Interviewer: What surface does this nanobody cover on ribosome-binding factor A from Candidatus Coatesbacteria?

The target sequence: MTEEDALRIRKIESLIQDEVSMILETKISDEKIGMVTITRVKMTKDLKFANVYFTALGSEEERESSLKALTRASSRIQRFLGDNIRLKYTPVLRFFRDKGAESGFRVINILNDLRRKGRL

The starting nanobody: QVQLVESGGGLVQAGGSLRLSCTASGRTSGIQFIAWFRQAPGKERDRVSAIRLRSGKTWYHDSVKGRFTISRDNAKNTVYLQMNSLKPEDTAVYYCAAVTFRPGRGSEINVYWGQGTQVTVSS

Predicted structure:
Amino acid sequence: MTEEDALRIRKIESLIQDEVSMILETKISDEKIGMVTITRVKMTKDLKFANVYFTALGSEEERESSLKALTRASSRIQRFLGDNIRLKYTPVLRFFRDKGAESGFRVINILNDLRRKGRL
Amino acid sequence: QVQLVESGGGLVQAGGSLRLSCTASGRTSGIQFIAWFRQAPGKERDRVSAIRLRSGKTWYHDSVKGRFTISRDNAKNTVYLQMNSLKPEDTAVYYCAAVTFRPGRGSEINVYWGQGTQVTVSS
């Protein structure tokens, strides 16, 4: 893979991240999806699949509910994406929880809890 | 990076109304959404409502739909929660949270919480 090919793929990943985020905000009404943030996209080299990572603010149950909702909506999101993106094939979307982002949420919550309890 | 200040809590009789405010300061340009949570004594913090600042899209927990309305004033970096038809079970400390996201390689997402404001609904 050339450096130019790698750069092109990263540009496509960024484009898909932005477009999927906009589609979720404007075209998808499922409230289970409401508090998600798309954090990154990883394309396969053949550009046929996009692994879309997200986090959700809330409980473990709400994060799993969001994953199920995104997965149910994946074909619909893919259709909207295809309307906006000029690729030979619109990639199939696969959604995953971003475990790194979830860990970041825990650290901030701990600090806020300590402040509320007067320990800071 | 981001500081949040809630206001507008207080004591109200059942059936009454309150309007909460959440004002953000600091590096507010990266805030994607602001959410309201509440925590009653002995319970975990529950999600109440949220609004995306760019699009204005809103979300509500089923227990508050039709009674609570979230809105924004982006010029003031302020989000409001209008709470109507209040019930004793709405009694809690209400917190706002801001979720920030900075895109790019090694993208950064953070949650910032306010100090909370007490809402008490008497029967």

Designer: It covers strands, loops and flanking helices, including the target's hydrophobic Met35, Leu57 and Phe105 and acidic Glu25. Every structure and binding outcome here is computed, and none is measured. Numbering is sequential along each chain, and residues are the binder's unless assigned to the target. Each mutant is compared with the baseline, the best design so far.

Interviewer: Does Ser55Thr with Ile109Val compromise binding?

Designer: No, it's a large predicted improvement, and both carry forward. In CDR2, Thr55 rests against target Glu25, which serine only grazes, and Arg54 gains target Met22. In CDR3, the smaller Val109 keeps target Thr55 and Phe105 but gives up Thr37. Threonine's extra methyl may improve packing, though either mutation could be responsible.

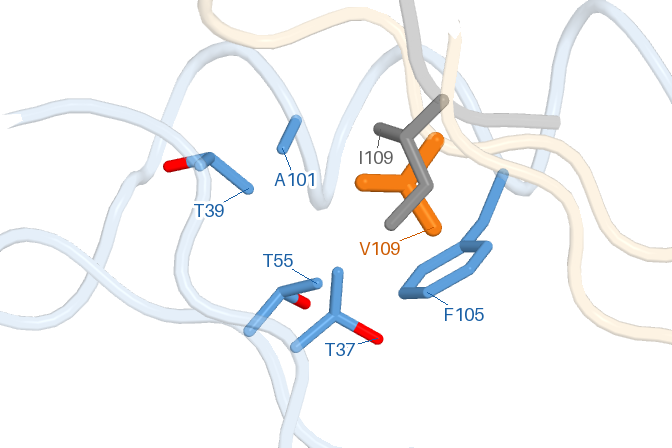
Ile109Val near target Thr55 and Phe105, with the old side chain gray, the new one orange and target residues blue. In every panel, a dashed line is a polar contact in that particular model; the text follows the consensus of the predictions, so the two can differ.

Interviewer: Is the Phe33Gly, Arg52Tyr mutant worse at binding?

Designer: No, it's predicted to be equivalent, so the baseline stays. Glycine in CDR1 gives up most packing against target Met35 and Leu57. Tyr52 loses arginine's salt bridge to target Glu25 but keeps its other contacts. New packing elsewhere may compensate.

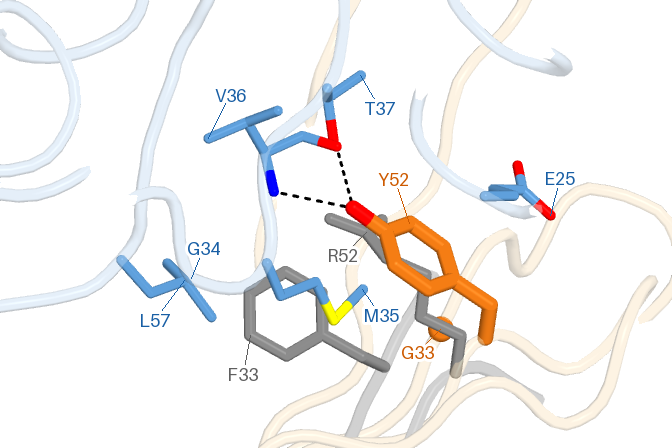
Phe33Gly and Arg52Tyr near target Glu25, Met35 and Leu57.

Interviewer: Does Arg54Lys with Val111Arg disrupt association?

Designer: Yes, severely in the prediction, so neither is kept. In the baseline, Arg54 forms a salt bridge with target Glu25, and Val111 lies against target Leu57 and Phe105. A charge may suit that hydrophobic patch poorly, but the mutant has no reliable pose to inspect.

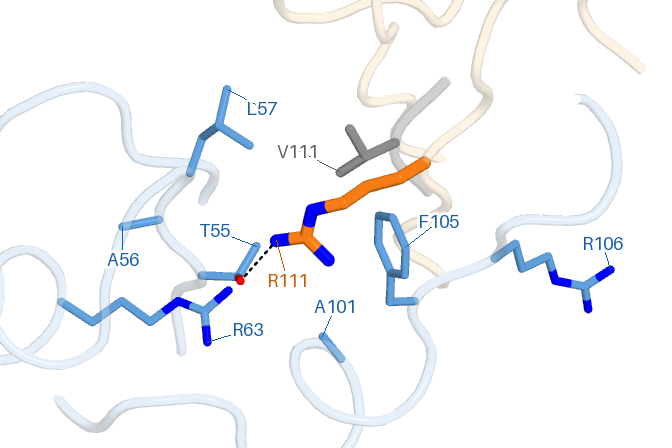
Val111Arg near target Leu57 and Phe105.

Interviewer: Would Gly106Thr with Ser107Ile bind better or worse?

Designer: Worse, by the prediction, and both are dropped. In CDR3, position 106 makes no lasting contact either way, while 107 trades target Ala101 for Thr39 and Arg40. Those contacts don't explain the decline.

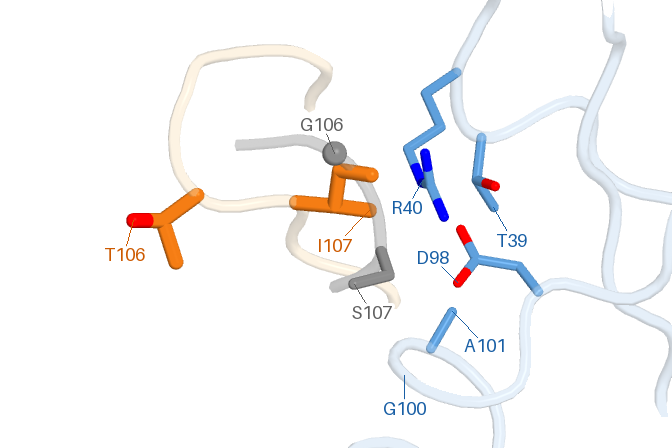
Gly106Thr and Ser107Ile near target Thr39, Arg40 and Ala101.

Interviewer: Is binding preserved with Ser107Pro and Val111Ala?

Designer: Predicted binding is preserved and improved, making this the baseline. Pro107 leaves target Ala101 and just brushes Thr39. Ala111 still meets target Leu57 and Phe105, and framework Trp113 now reaches that leucine too. Alanine may make room, or proline may steady the loop.

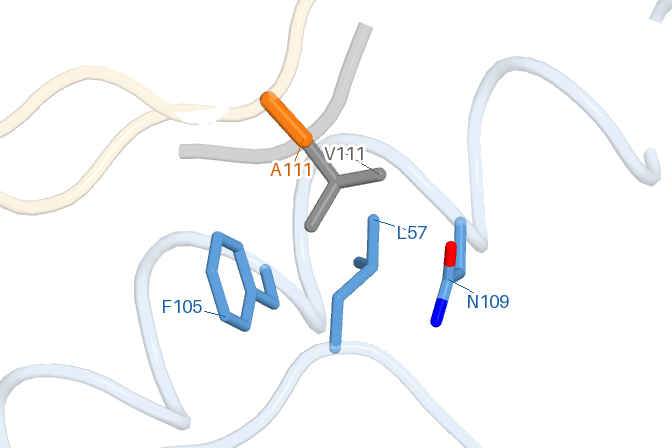
Val111Ala near target Leu57, Phe105 and Asn109.

Interviewer: What happens with Phe33Tyr and Arg52Tyr?

Designer: Predicted binding goes up, and both join the baseline. Tyr33 stays against target Met35 and adds a hydrogen bond to its backbone. Tyr52 loses the salt bridge but retains packing with target Glu25 and Met35 and a hydrogen bond to the Val36 backbone. The earlier tie involving Arg52Tyr suggests Tyr33 helps, though the baselines differ.

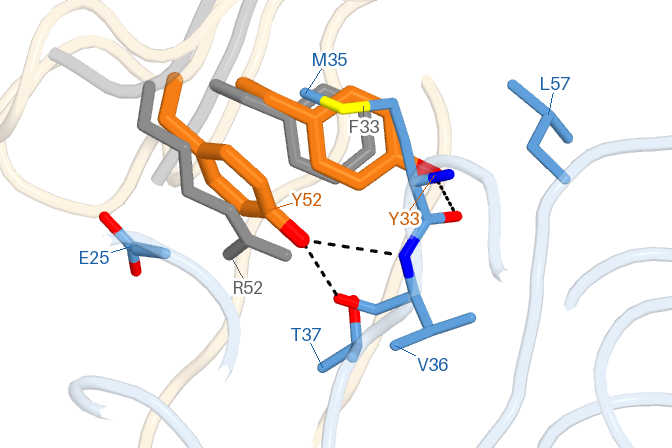
Phe33Tyr and Arg52Tyr near target Glu25, Met35 and Val36.

Interviewer: Does Tyr52Asp with Phe101Asn compromise binding?

Designer: Yes, the predicted loss is large, so the baseline holds. No dependable pose emerges. Aspartate might repel target Glu25, while asparagine removes a ring that lies across target Gln17, Thr37 and Thr39.

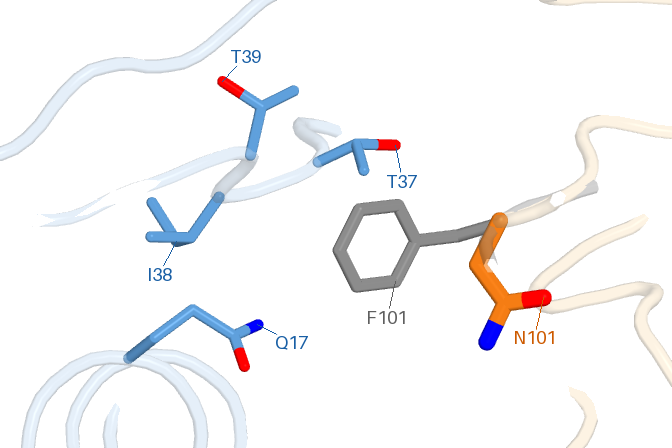
Phe101Asn laid onto the baseline pose near target Gln17, Thr37 and Thr39.

Interviewer: Is the Ala50Tyr, Lys57Phe mutant a worse binder?

Designer: Yes, it's predicted to be far worse and is discarded. Its placement is uncertain. In the baseline's CDR2, Ala50 sits against target Met35, and Lys57 donates hydrogen bonds to the backbone of target Leu24 and Ile28. Tyrosine may crowd the first site, and phenylalanine's side chain cannot make those bonds.

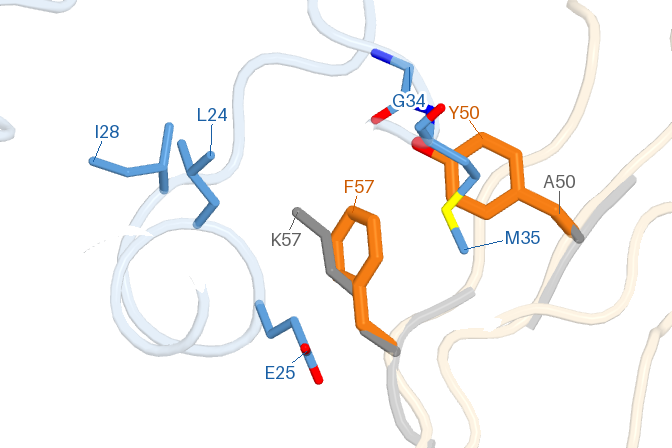
Ala50Tyr and Lys57Phe laid onto the baseline pose near target Leu24, Ile28 and Met35.

Interviewer: Does Lys57Phe with Trp59Tyr disrupt association?

Designer: Yes, modelled association suffers badly, and neither is kept. Again there is no trustworthy pose. Trp59 normally covers target Glu31, Gly34 and Met35, which a smaller ring may not manage. Two large losses sharing Lys57Phe cast suspicion on it without isolating it.

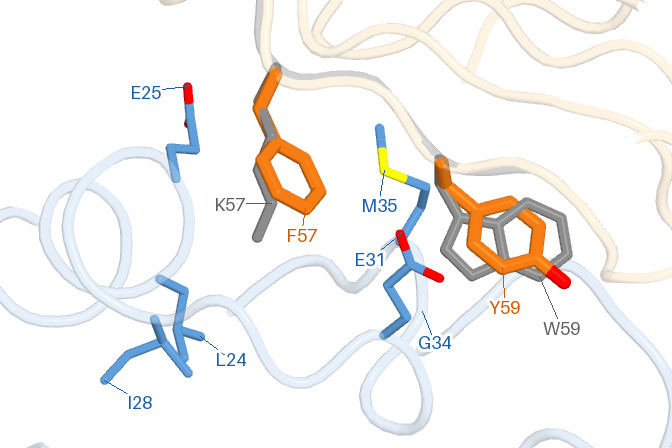
Lys57Phe and Trp59Tyr laid onto the baseline pose near target Leu24, Ile28 and Glu31.

Interviewer: Would Pro103Ala with Arg105Lys bind better or worse?

Designer: Neither; predicted binding is about the same, and the baseline stays. Pro103 only skims target Gln17, and Arg105 sits near the like-charged target Arg10. Neither replacement makes a lasting contact, suggesting those interactions matter little.

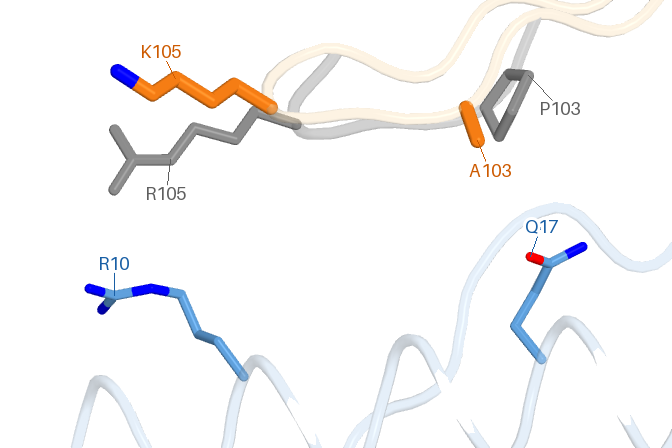
Pro103Ala and Arg105Lys near target Arg10 and Gln17.

Interviewer: Is binding preserved with Asn110Pro and Tyr112Leu?

Designer: No, it's predicted to fall sharply, so both are dropped. The original residues hardly meet the target. Pro110 now presses on target Phe105 and Leu112 has no stable contact, while neighbouring Val109 loses target Thr37, Thr55 and Ala101. The pair may distort CDR3.

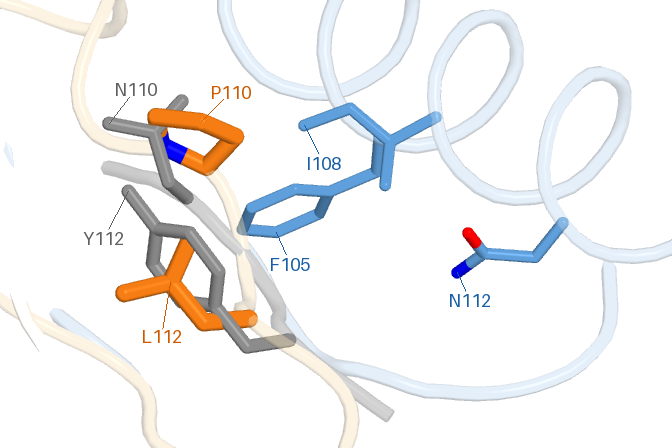
Asn110Pro and Tyr112Leu near target Phe105, Ile108 and Asn112.

Interviewer: What happens with Ile51Ser and Tyr52Phe?

Designer: Binding is expected to stay put, and the baseline is unchanged. Position 51 only grazes target Met35 either way. Phe52 keeps target Glu25 and Met35 but loses the hydrogen bond to Val36, suggesting the hydroxyl is dispensable.

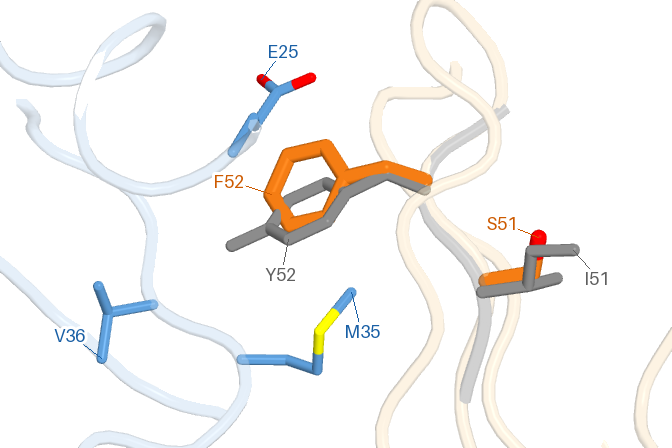
Ile51Ser and Tyr52Phe near target Glu25, Met35 and Val36.

Interviewer: Does Tyr33Asp with Phe101Ile compromise binding?

Designer: Yes, heavily in the prediction, so neither carries forward. The binder shifts: position 33 leaves target Met35 for Phe105, Arg106 and Val107, and position 101 leaves target Gln17, Thr37 and Thr39 for Arg106. The new contacts apparently cannot replace those of the two rings.

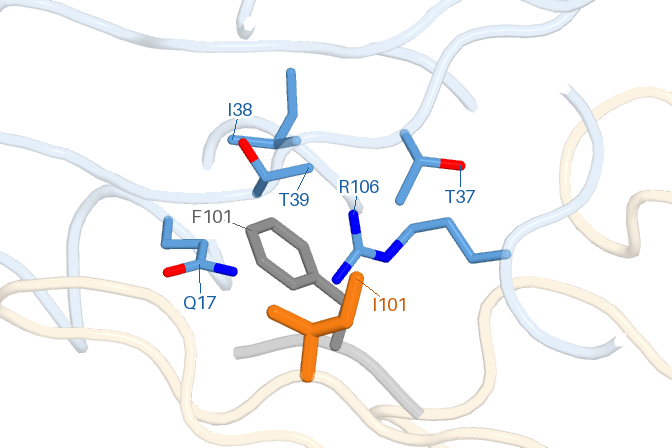
Phe101Ile with target Gln17, Thr37, Thr39 and Arg106, the old binder laid onto the new pose.

Interviewer: Is the Arg54Lys, Val99Asn mutant worse at binding?

Designer: Yes, far worse as modelled, and it's set aside. The pose moves, and Lys54 keeps neither of arginine's salt bridges to target Asp18 and Glu25. Asn99 exchanges hydrophobic packing against target Leu57 and Phe105 for a hydrogen bond to Thr37. Either loss could matter, although both mutants containing Arg54Lys fare badly.

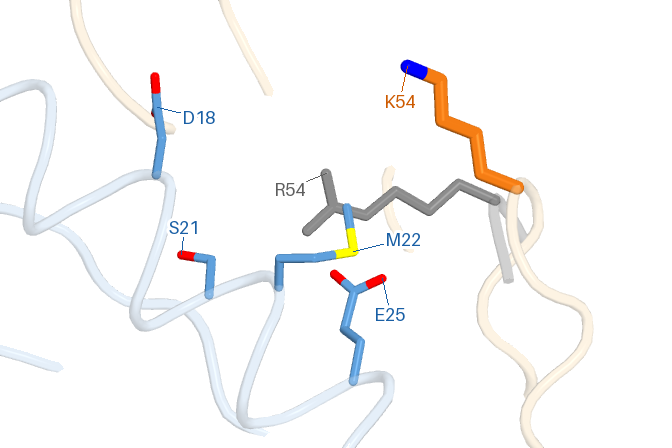
Arg54Lys near target Asp18, Met22 and Glu25.

Interviewer: Does Tyr33Ala with Pro103Ser disrupt association?

Designer: Yes, predicted association is much weaker, so the baseline stands. The binder repositions, Ala33 loses target Met35, and Ser103 engages target Gln17 and Asp18. Losing the ring may contribute, but glycine at 33 is tolerated in an earlier mutant, so small size alone doesn't explain it.

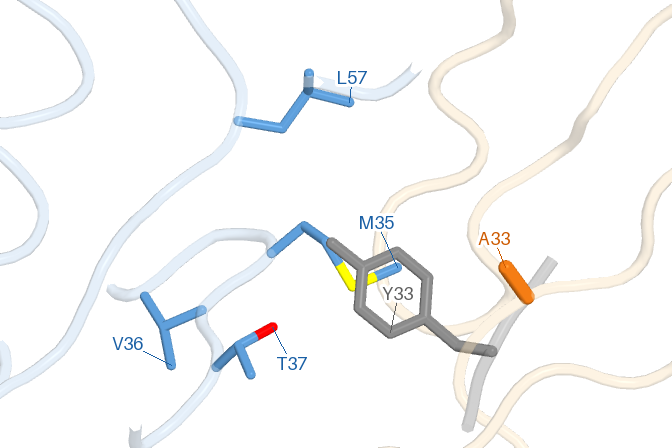
Tyr33Ala near target Met35 and Leu57.

Interviewer: Would Ala50Trp with Arg105Asp bind better or worse?

Designer: Worse, as computed, and neither is kept. Asp105 removes the like-charge pairing with target Arg10. Trp50 reaches target Gly34 as well as Met35, but Tyr52 and Trp59 both lose that methionine. The bulky ring may displace its neighbours.

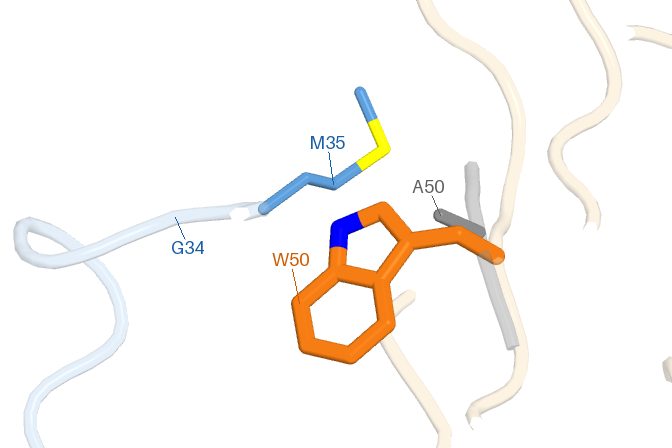
Ala50Trp near target Gly34 and Met35.

Interviewer: Is binding preserved with Tyr33His and Tyr112Phe?

Designer: Yes, essentially preserved in the prediction, and the baseline stays. His33 lies against target Met35 without tyrosine's hydrogen bond, so that bond seems optional. Phe112 gives up only a glancing contact with target Asn112.

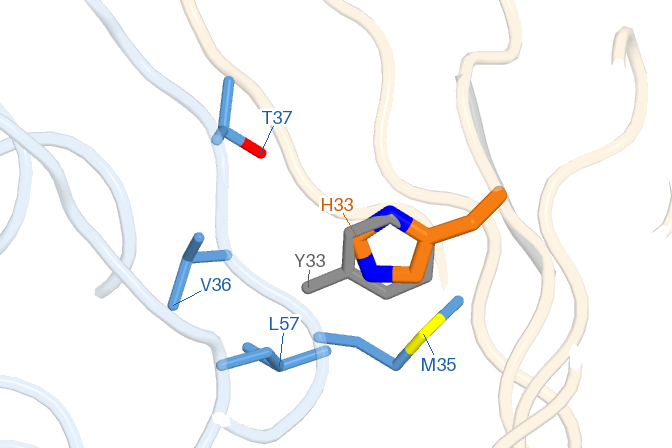
Tyr33His near target Met35 and Val36.

Interviewer: What happens with Leu53Trp and Thr55Ser?

Designer: Predicted binding goes down, so both are dropped. Position 53 has no consistent contact either way. Ser55 keeps the hydrogen bond to target Glu25 but loses the packing, and Arg54 stops packing against target Met22 and Glu25. That fits a role for threonine's methyl, though tryptophan could also disturb the loop.

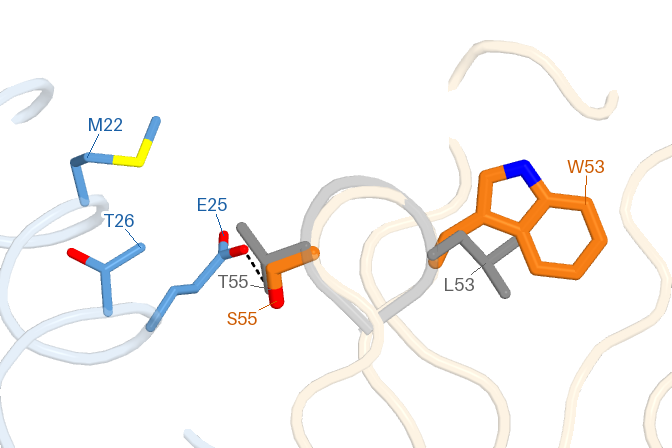
Leu53Trp and Thr55Ser near target Met22, Glu25 and Thr26.

Interviewer: Which design is best overall?

Designer: The one carrying Phe33Tyr, Arg52Tyr, Ser55Thr, Ser107Pro, Ile109Val and Val111Ala. It's predicted to bind far better than the start, with a confidently modelled interface.

Its sequence: QVQLVESGGGLVQAGGSLRLSCTASGRTSGIQYIAWFRQAPGKERDRVSAIYLRTGKTWYHDSVKGRFTISRDNAKNTVYLQMNSLKPEDTAVYYCAAVTFRPGRGPEVNAYWGQGTQVTVSS

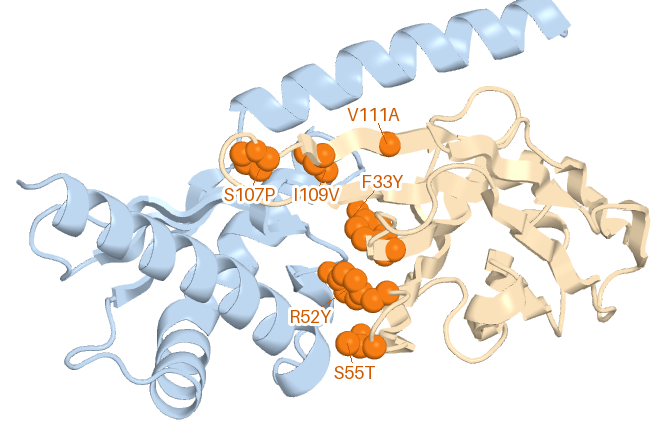
The final complex, with the target pale blue, the binder pale orange and side chains that differ from the start as orange spheres.

Interviewer: What does this target want from a binder?

Designer: The mutations come in pairs, so individual preferences are inferences. Around target Met35, the predictions favor a ring at 33, a small Ala50, tyrosine or phenylalanine at 52, and Trp59. Along the target helix bearing Asp18 and Glu25, they favor Arg54 for salt bridges, Thr55 for packing and Lys57 for backbone hydrogen bonds. Phe101 covers the target strand at Thr37 and Thr39, while compact, hydrophobic Val99, Val109 and Ala111 suit the patch around target Leu57 and Phe105.

They argue against aspartate at 33 or 52, bulk at 50, replacing Arg54 or Lys57, and polar or charged residues at 99, 101 and 111. They also favor caution at CDR3 positions such as 110 and 112, where residues that scarcely reach the target may hold their neighbours in place.